# Shaping a nanobody against a Rieske-like protein

A glutamate flanked by two leucines places a negative charge amid greasy side chains on a loop of our target, the Rieske-like [2Fe-2S] domain-containing protein from Ferrimonas balearica. What should a nanobody offer such a surface?

Target sequence: MPWIPLPPADLPSLPNHLQLSQTFPDLLLYQDPYSHRLYAMHNRNPLNLAEALMDGVVVHLGEHPVLAIADAHFALATGDCLELPAMALPVVPTRRWQQQMEIYLPSH

Starting nanobody: QVQLVESGGGLVQAGGSLRLSCAASGSISSISPSGWYRQAPGKQRELVAAILRSGSTGYADSVKGRFTLSRDNAKNTVYLQMNSLKPEDTAVYYCNVKDGRDYWGQGTQVTVSS

The predicted pose of the binder on its target:
Amino acid sequence: MPWIPLPPADLPSLPNHLQLSQTFPDLLLYQDPYSHRLYAMHNRNPLNLAEALMDGVVVHLGEHPVLAIADAHFALATGDCLELPAMALPVVPTRRWQQQMEIYLPSH
Amino acid sequence: QVQLVESGGGLVQAGGSLRLSCAASGSISSISPSGWYRQAPGKQRELVAAILRSGSTGYADSVKGRFTLSRDNAKNTVYLQMNSLKPEDTAVYYCNVKDGRDYWGQGTQVTVSS
């Protein structure tokens, strides 16, 4: 079943940085302190940029959380880069199902 | 008003090298983020290499270690040095520059024979 419950211990607490999942080592997580939405992505830097994803800072452009790495900006909802077409974070879908946070890992 | 001109494509044997150039004219910042994309017949256009305003570069896994992107700000030109070419690199290569909007070149054909 490709939807997998996220253990409560994995819920991220950092307010403006990505956090590695303790349960899924290739998984980065962010919980928006304003909307409370969980965002997830694989820990793979697009185009192998020198800067690590975990060194990026999450900022908000209006209502939208954006990961800033060096001078590149990635929308957390879609993974899309604001500077270059088709340069994207490998986003992982999330949902709240029956009061539990779940992530979509079809090749788990 | 803004033109991107790619050059340097052609036919080359596997293992060979090519250097692509993308020269920008018109009202465009020489440090604007830019990238090289490629599209093989029947496939989607894919991003191959990018250079950001800071000069930071990134490469797709399929080309990392073989391709090198550089920028000459004085000439408003971005270069893609392609070494150790493989038949899988055969595609039309496009440059893109982001300066308020996306600008695209006309494309230059790269064909790598086995």

Every complex described here is a computed model, so both contacts and binding outcomes are predicted rather than measured. All edits are to the binder, and each step is made on, and compared with, the running best.

1. The starting design has no reliable placement on the target, so its contacts are unknown. What does p.Gly35Ala/p.Asn96Arg do, adding a methyl group in CDR1 and a positive charge in CDR3? Prediction: The pair is expected to impair binding. Placement stays uncertain, leaving no contacts to explain why.

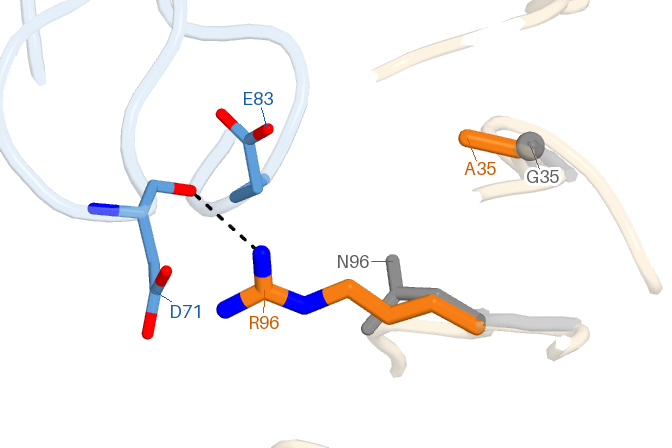
The p.Gly35Ala/p.Asn96Arg edits, with the old binder laid onto the new pose, old side chains gray, new ones orange, and target Asp71 and Glu83 blue. In every panel, a dashed line is a polar contact in that particular model; a bond that most other predictions lack is treated as absent in the text.

2. What if CDR1 trades a rigid proline and its neighbor, both without known partners, through p.Pro33Arg/p.Ser34Thr? Prediction: Modeled binding is impaired, and no dependable interface emerges.

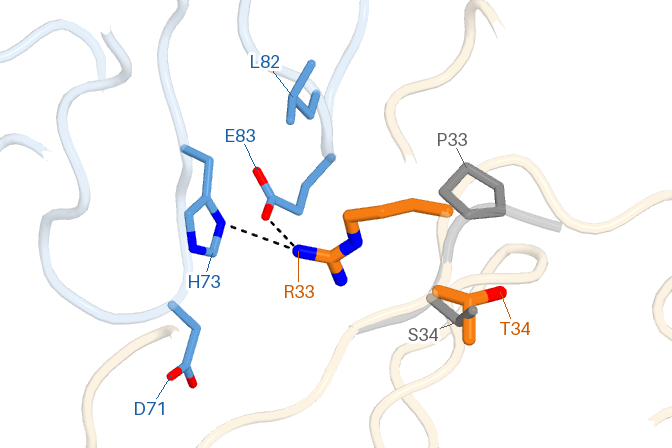
The p.Pro33Arg/p.Ser34Thr edits near target Asp71, His73, Leu82 and Glu83, with the old binder laid onto the new pose.

3. How does a more polar CDR2 fare, with p.Leu52Gln/p.Gly58Lys? Prediction: These edits are computed to impair binding, for reasons the unsettled model cannot show.

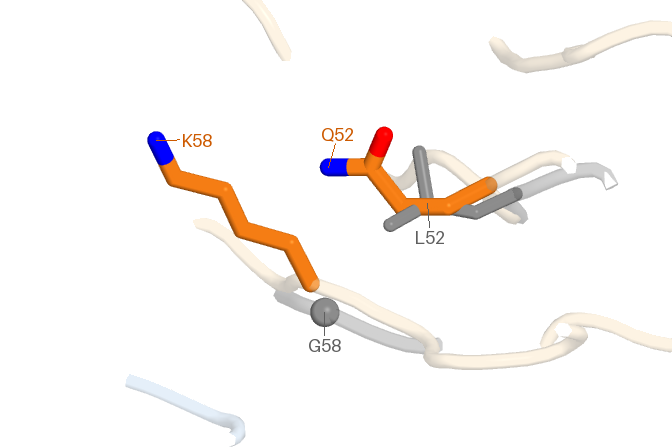
The p.Leu52Gln/p.Gly58Lys edits, with the old binder laid onto the new pose and no target residue close enough to draw.

4. What happens when p.Ser34Phe/p.Tyr59Arg adds an aromatic ring to CDR1 and removes one from CDR2? Prediction: The exchange impairs predicted binding, again without trustworthy contacts. The starting design remains the running best.

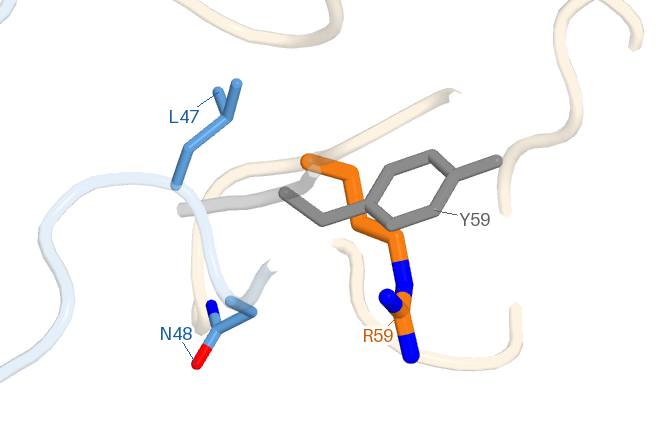
The p.Tyr59Arg edit beside target Leu47 and Asn48.

5. What follows from p.Lys98Tyr/p.Asp102Pro, which replaces two charged CDR3 residues whose contacts are unknown? Prediction: Binding is predicted to improve greatly, and both edits enter the running best. The binder now takes a definite position, with its Tyr98 against target Glu83, while its Pro102 makes no lasting contact. The ring may offer a broad face to the glutamate's carbons, and proline may stiffen the loop, but their contributions cannot be separated.

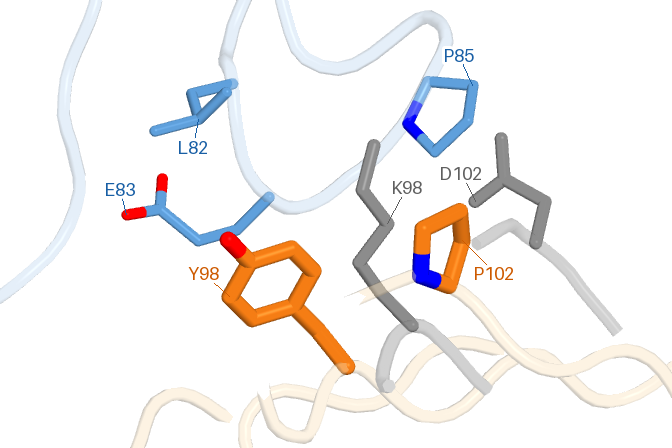
The p.Lys98Tyr/p.Asp102Pro edits with target Leu82, Glu83 and Pro85.

6. Pro33 in CDR1 rests against target Glu83 and Leu84, and Ser56 in CDR2 hydrogen-bonds to target Glu51. What does p.Pro33Ile/p.Ser56Thr do? Prediction: Modeled binding is essentially unchanged, and neither edit is kept. Isoleucine preserves proline's contacts, suggesting that either nonpolar shape fits. Threonine only grazes target Leu49, Ala50 and Glu51, and binder Leu47 loses its packing against target Ala86.

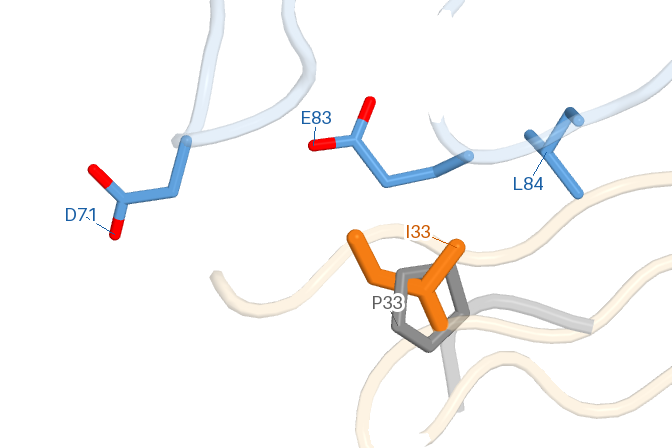
The p.Pro33Ile edit with target Asp71, Glu83 and Leu84.

7. Binder Ser34 brushes target Leu84, while binder Ser56 bonds to target Glu51. What if both become rings, through p.Ser34Tyr/p.Ser56His? Prediction: This is expected to impair binding severely. The binder's position becomes uncertain, perhaps through crowding or loss of the hydroxyl that meets the glutamate.

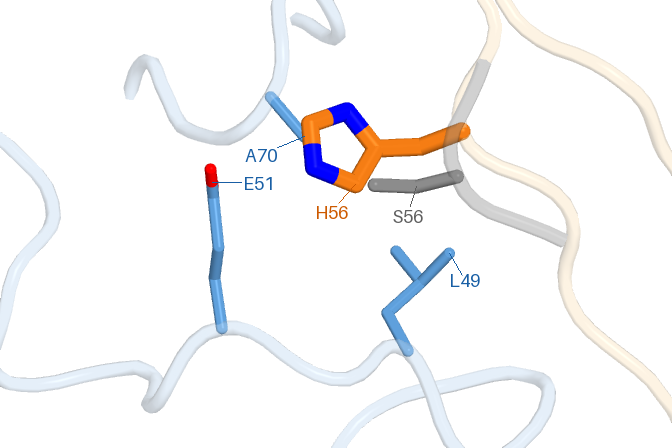
The p.Ser56His edit with target Leu49, Glu51 and Ala70.

8. Binder Ser34 and Gly35 both lightly touch target Leu84. How does p.Ser34Arg/p.Gly35Asn fare? Prediction: Computed binding is greatly impaired, and no reliable placement survives. Larger polar groups may be poor neighbors for a leucine.

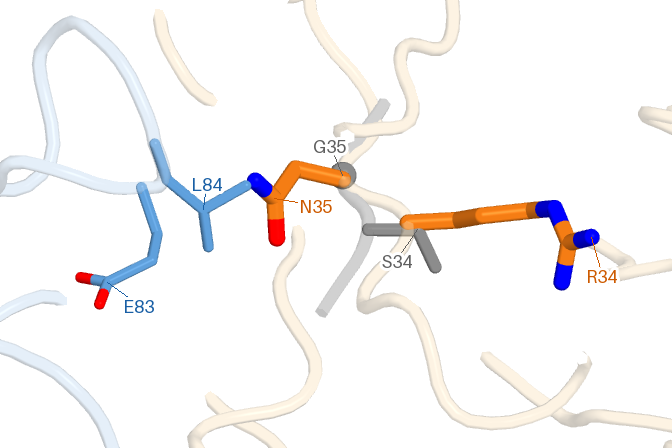
The p.Ser34Arg/p.Gly35Asn variant laid onto the earlier design's pose, near target Glu83 and Leu84.

9. In CDR2, Arg53 makes a backbone hydrogen bond to target Asp71, and Thr57 skims target Leu49. What comes of p.Arg53Trp/p.Thr57Tyr? Prediction: The two aromatics sharply impair predicted binding and leave the interface undefined. Added bulk, or less positive charge near the aspartate, could be responsible.

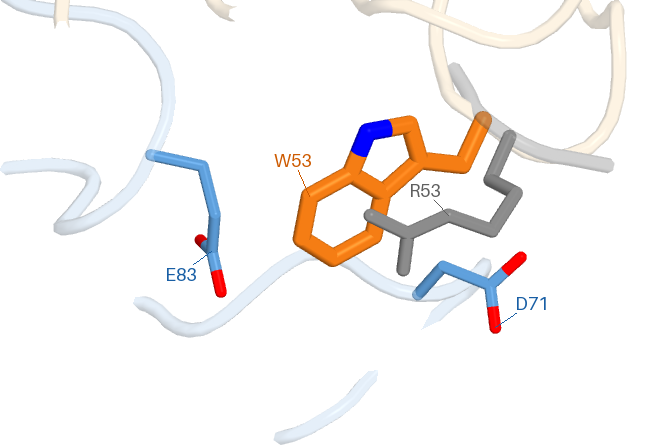
The p.Arg53Trp edit with target Asp71 and Glu83.

10. What about p.Pro33Ile/p.Thr57Ile, replacing the proline against target Glu83 and Leu84 and the threonine beside target Leu49? Prediction: The combination is expected to impair binding. The binder sits differently, and neither isoleucine holds a consistent contact. Since p.Pro33Ile is tolerated in step 6, suspicion falls on position 57, though that edit is not tested alone.

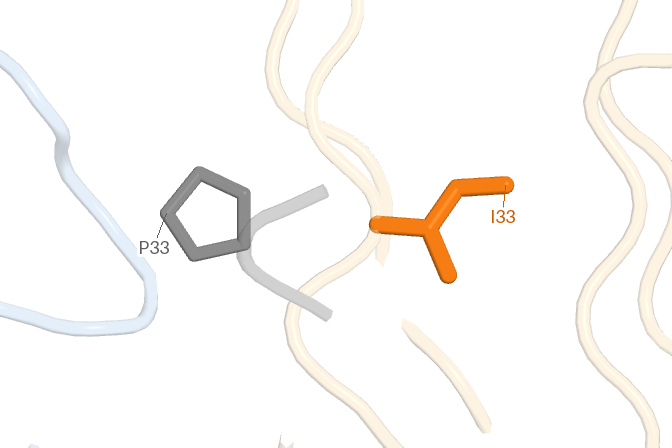
The p.Pro33Ile edit, with the old binder laid onto the new pose and no target residue within drawing distance.

11. Ala50 in CDR2 just reaches target Leu47, Leu84 and Met87, and binder Ser56 bonds to target Glu51. What does p.Ala50Phe/p.Ser56Arg bring? Prediction: Binding is impaired in the model. Phenylalanine presses against target Leu47 and Leu84, and binder Asn96 gains packing against target Pro85. However, binder Leu47 loses its packing with target Leu47 and Ala86, as does binder Leu52 with target Leu49. Arginine forms no salt bridge to the glutamate, merely grazing target Leu49 and Ala70. The new contacts apparently fail to repay those lost.

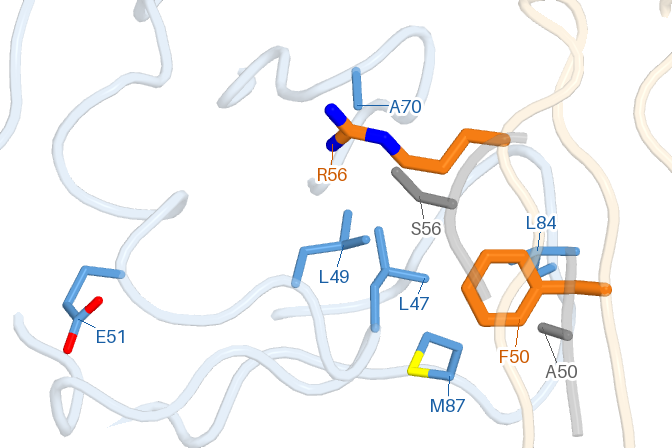
The p.Ala50Phe/p.Ser56Arg edits with target Leu47, Leu49, Glu51, Ala70, Leu84 and Met87.

12. Binder Arg53 bonds through its backbone to target Asp71, and binder Tyr98 lies against target Glu83. What if p.Arg53Lys/p.Tyr98Lys offers each acid a lysine? Prediction: Expected binding is greatly impaired, and the placement becomes unreliable. Lysine at 98 restores the starting residue, hinting that a ring serves better there than an opposite charge, although the edit at 53 may contribute.

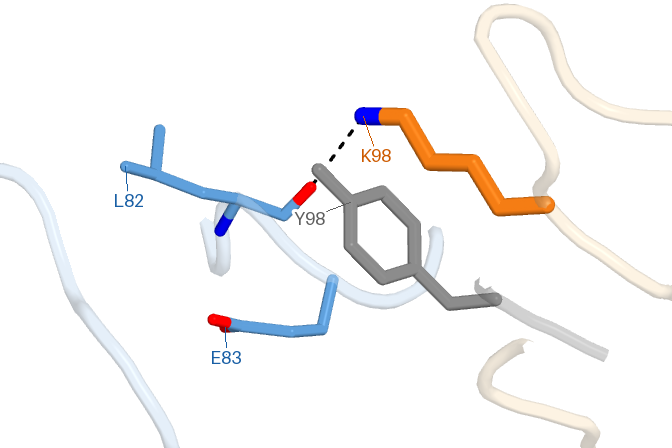
The p.Tyr98Lys edit with target Leu82 and Glu83.

13. Binder Ser34 makes glancing contact with target Leu84, as binder Asn96 does with target Glu83, Leu84 and Pro85. Where does p.Ser34Gly/p.Asn96Asp lead? Prediction: It is computed to impair binding heavily, leaving no settled interface. Aspartate may repel the glutamate, while glycine may loosen CDR1.

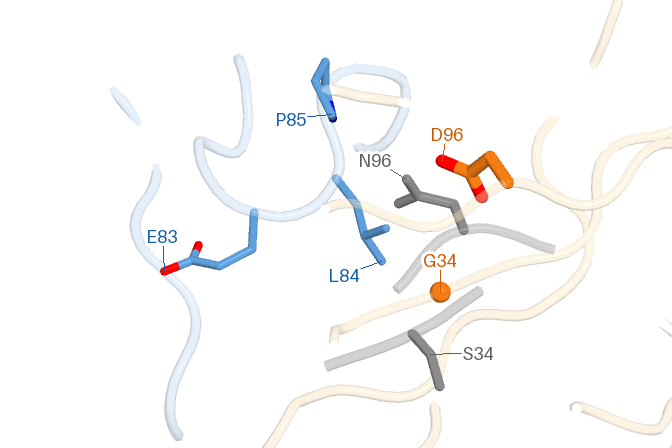
The p.Ser34Gly/p.Asn96Asp edits with target Glu83, Leu84 and Pro85.

14. Ser54 in CDR2 makes a backbone hydrogen bond to target Asp71, and binder Asn96 skims target Glu83, Leu84 and Pro85. How does p.Ser54Arg/p.Asn96Tyr fare? Prediction: The pair is predicted to improve binding and joins the running best. Arginine lies against target Asp71 and forms a salt bridge with it. Tyrosine packs along all three residues that asparagine skims and hydrogen-bonds to the backbone of target Glu83. Charge pairing and a fuller fit plausibly help, though neither edit can take sole credit.

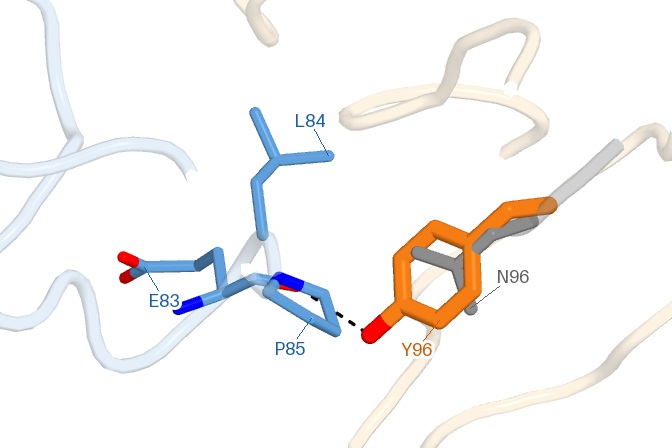
The p.Asn96Tyr edit with target Glu83, Leu84 and Pro85.

15. In CDR2, Gly58 brushes target Leu47 and Leu49, while the backbone of binder Tyr59 hydrogen-bonds to target Asn48 and to the backbone of target Leu47. What does p.Gly58Val/p.Tyr59Glu do? Prediction: Modeled binding is severely impaired. Valine meets target Leu47, but glutamate only grazes target Asn48, and both hydrogen bonds disappear. Binder Ala50 and Leu52 gain packing against target Leu84, and binder Tyr98 against target Leu82. Meanwhile, binder Pro33 loses its hold on target Leu84, and binder Leu47 on target Leu47 and Met87. Side-chain edits can break backbone bonds, here probably by shifting the fit.

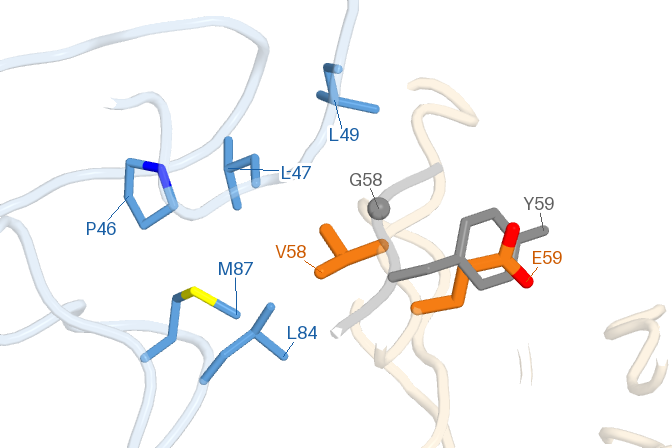
The p.Gly58Val/p.Tyr59Glu edits with target Pro46, Leu47, Leu49, Leu84 and Met87.

16. Binder Pro33 still meets target Glu83 and Leu84, and binder Ser56 still bonds to target Glu51. What does p.Pro33Ile/p.Ser56Thr do in this new setting? Prediction: Computed binding holds about level, so the running best stands. Isoleucine keeps the same partners, while threonine retains the hydrogen bond and rests against target Ala50. Similar chemistry seems to do a similar job.

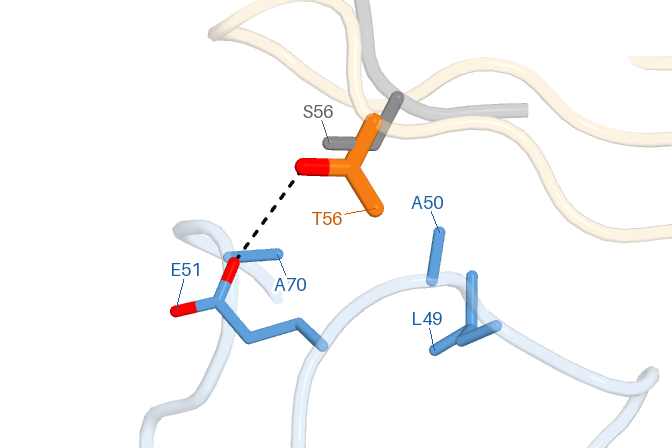
The p.Ser56Thr edit with target Leu49, Ala50, Glu51 and Ala70.

17. Binder Leu52 nestles among target Leu49, Ala70 and Ala72, and binder Tyr59 makes its backbone bonds to target Leu47 and Asn48. What follows from p.Leu52Pro/p.Tyr59Leu? Prediction: These edits are expected to impair binding greatly. No dependable placement remains, possibly because proline distorts CDR2 and gives up nonpolar packing, though losing the tyrosine may also matter.

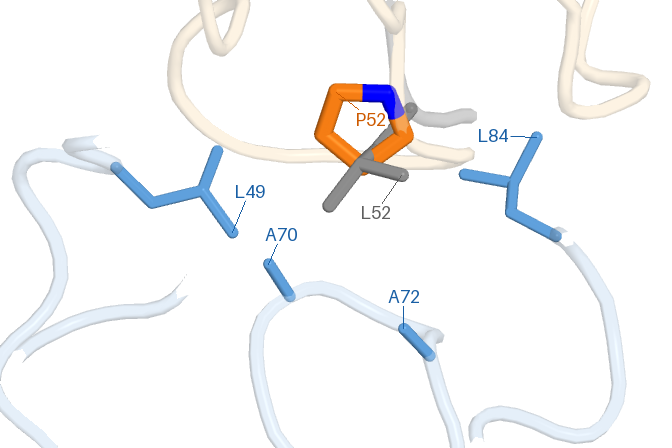
The p.Leu52Pro edit, with the variant laid onto the earlier design's pose, near target Leu49, Ala70, Ala72 and Leu84.

The overall best comes from step 14 and carries p.Ser54Arg/p.Asn96Tyr/p.Lys98Tyr/p.Asp102Pro. Its predicted binding is greatly improved over the start, and its interface is modeled with moderate confidence.

Final nanobody: QVQLVESGGGLVQAGGSLRLSCAASGSISSISPSGWYRQAPGKQRELVAAILRRGSTGYADSVKGRFTLSRDNAKNTVYLQMNSLKPEDTAVYYCYVYDGRPYWGQGTQVTVSS

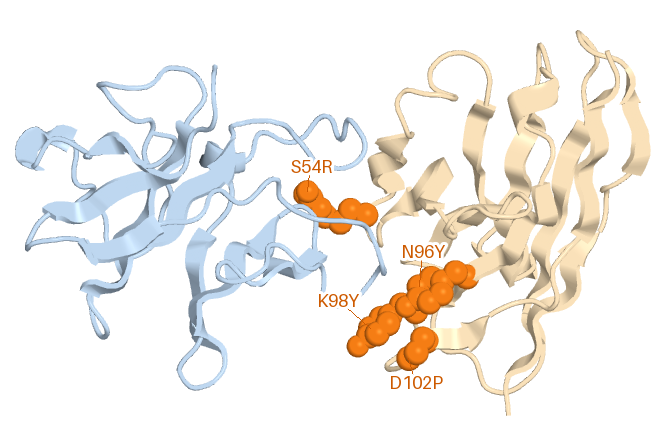
The whole final complex, with the target pale blue, the binder pale orange and side chains that differ from the start as orange spheres.

So what does this target want? Along its loop from Glu83 to Pro85, the predictions favor rings: binder Tyr96, Tyr98 and framework Tyr37, which lies against target Pro85 and hydrogen-bonds to its backbone. Proline or isoleucine can supply nonpolar packing at binder position 33. Leucines cover the other greasy surfaces, with binder Leu47 on target Leu47 and Met87, and binder Leu52 on target Leu49, Ala70 and Ala72.

The favored polar partners are specific: arginine at binder position 54 for target Asp71, and a small hydroxyl side chain at 56 for target Glu51. The backbone of binder Tyr59 holds target Leu47 and Asn48, and that asparagine also hydrogen-bonds with framework Asp61 and packs against framework Lys64.

Because the edits come in pairs, the warnings are tentative. The predictions favor leaving binder Ser34, Gly35, Leu52, Arg53, Thr57, Gly58 and Tyr59 alone. They disfavor charged residues at 96 and 98, large ones at 56, and added bulk that displaces existing contacts.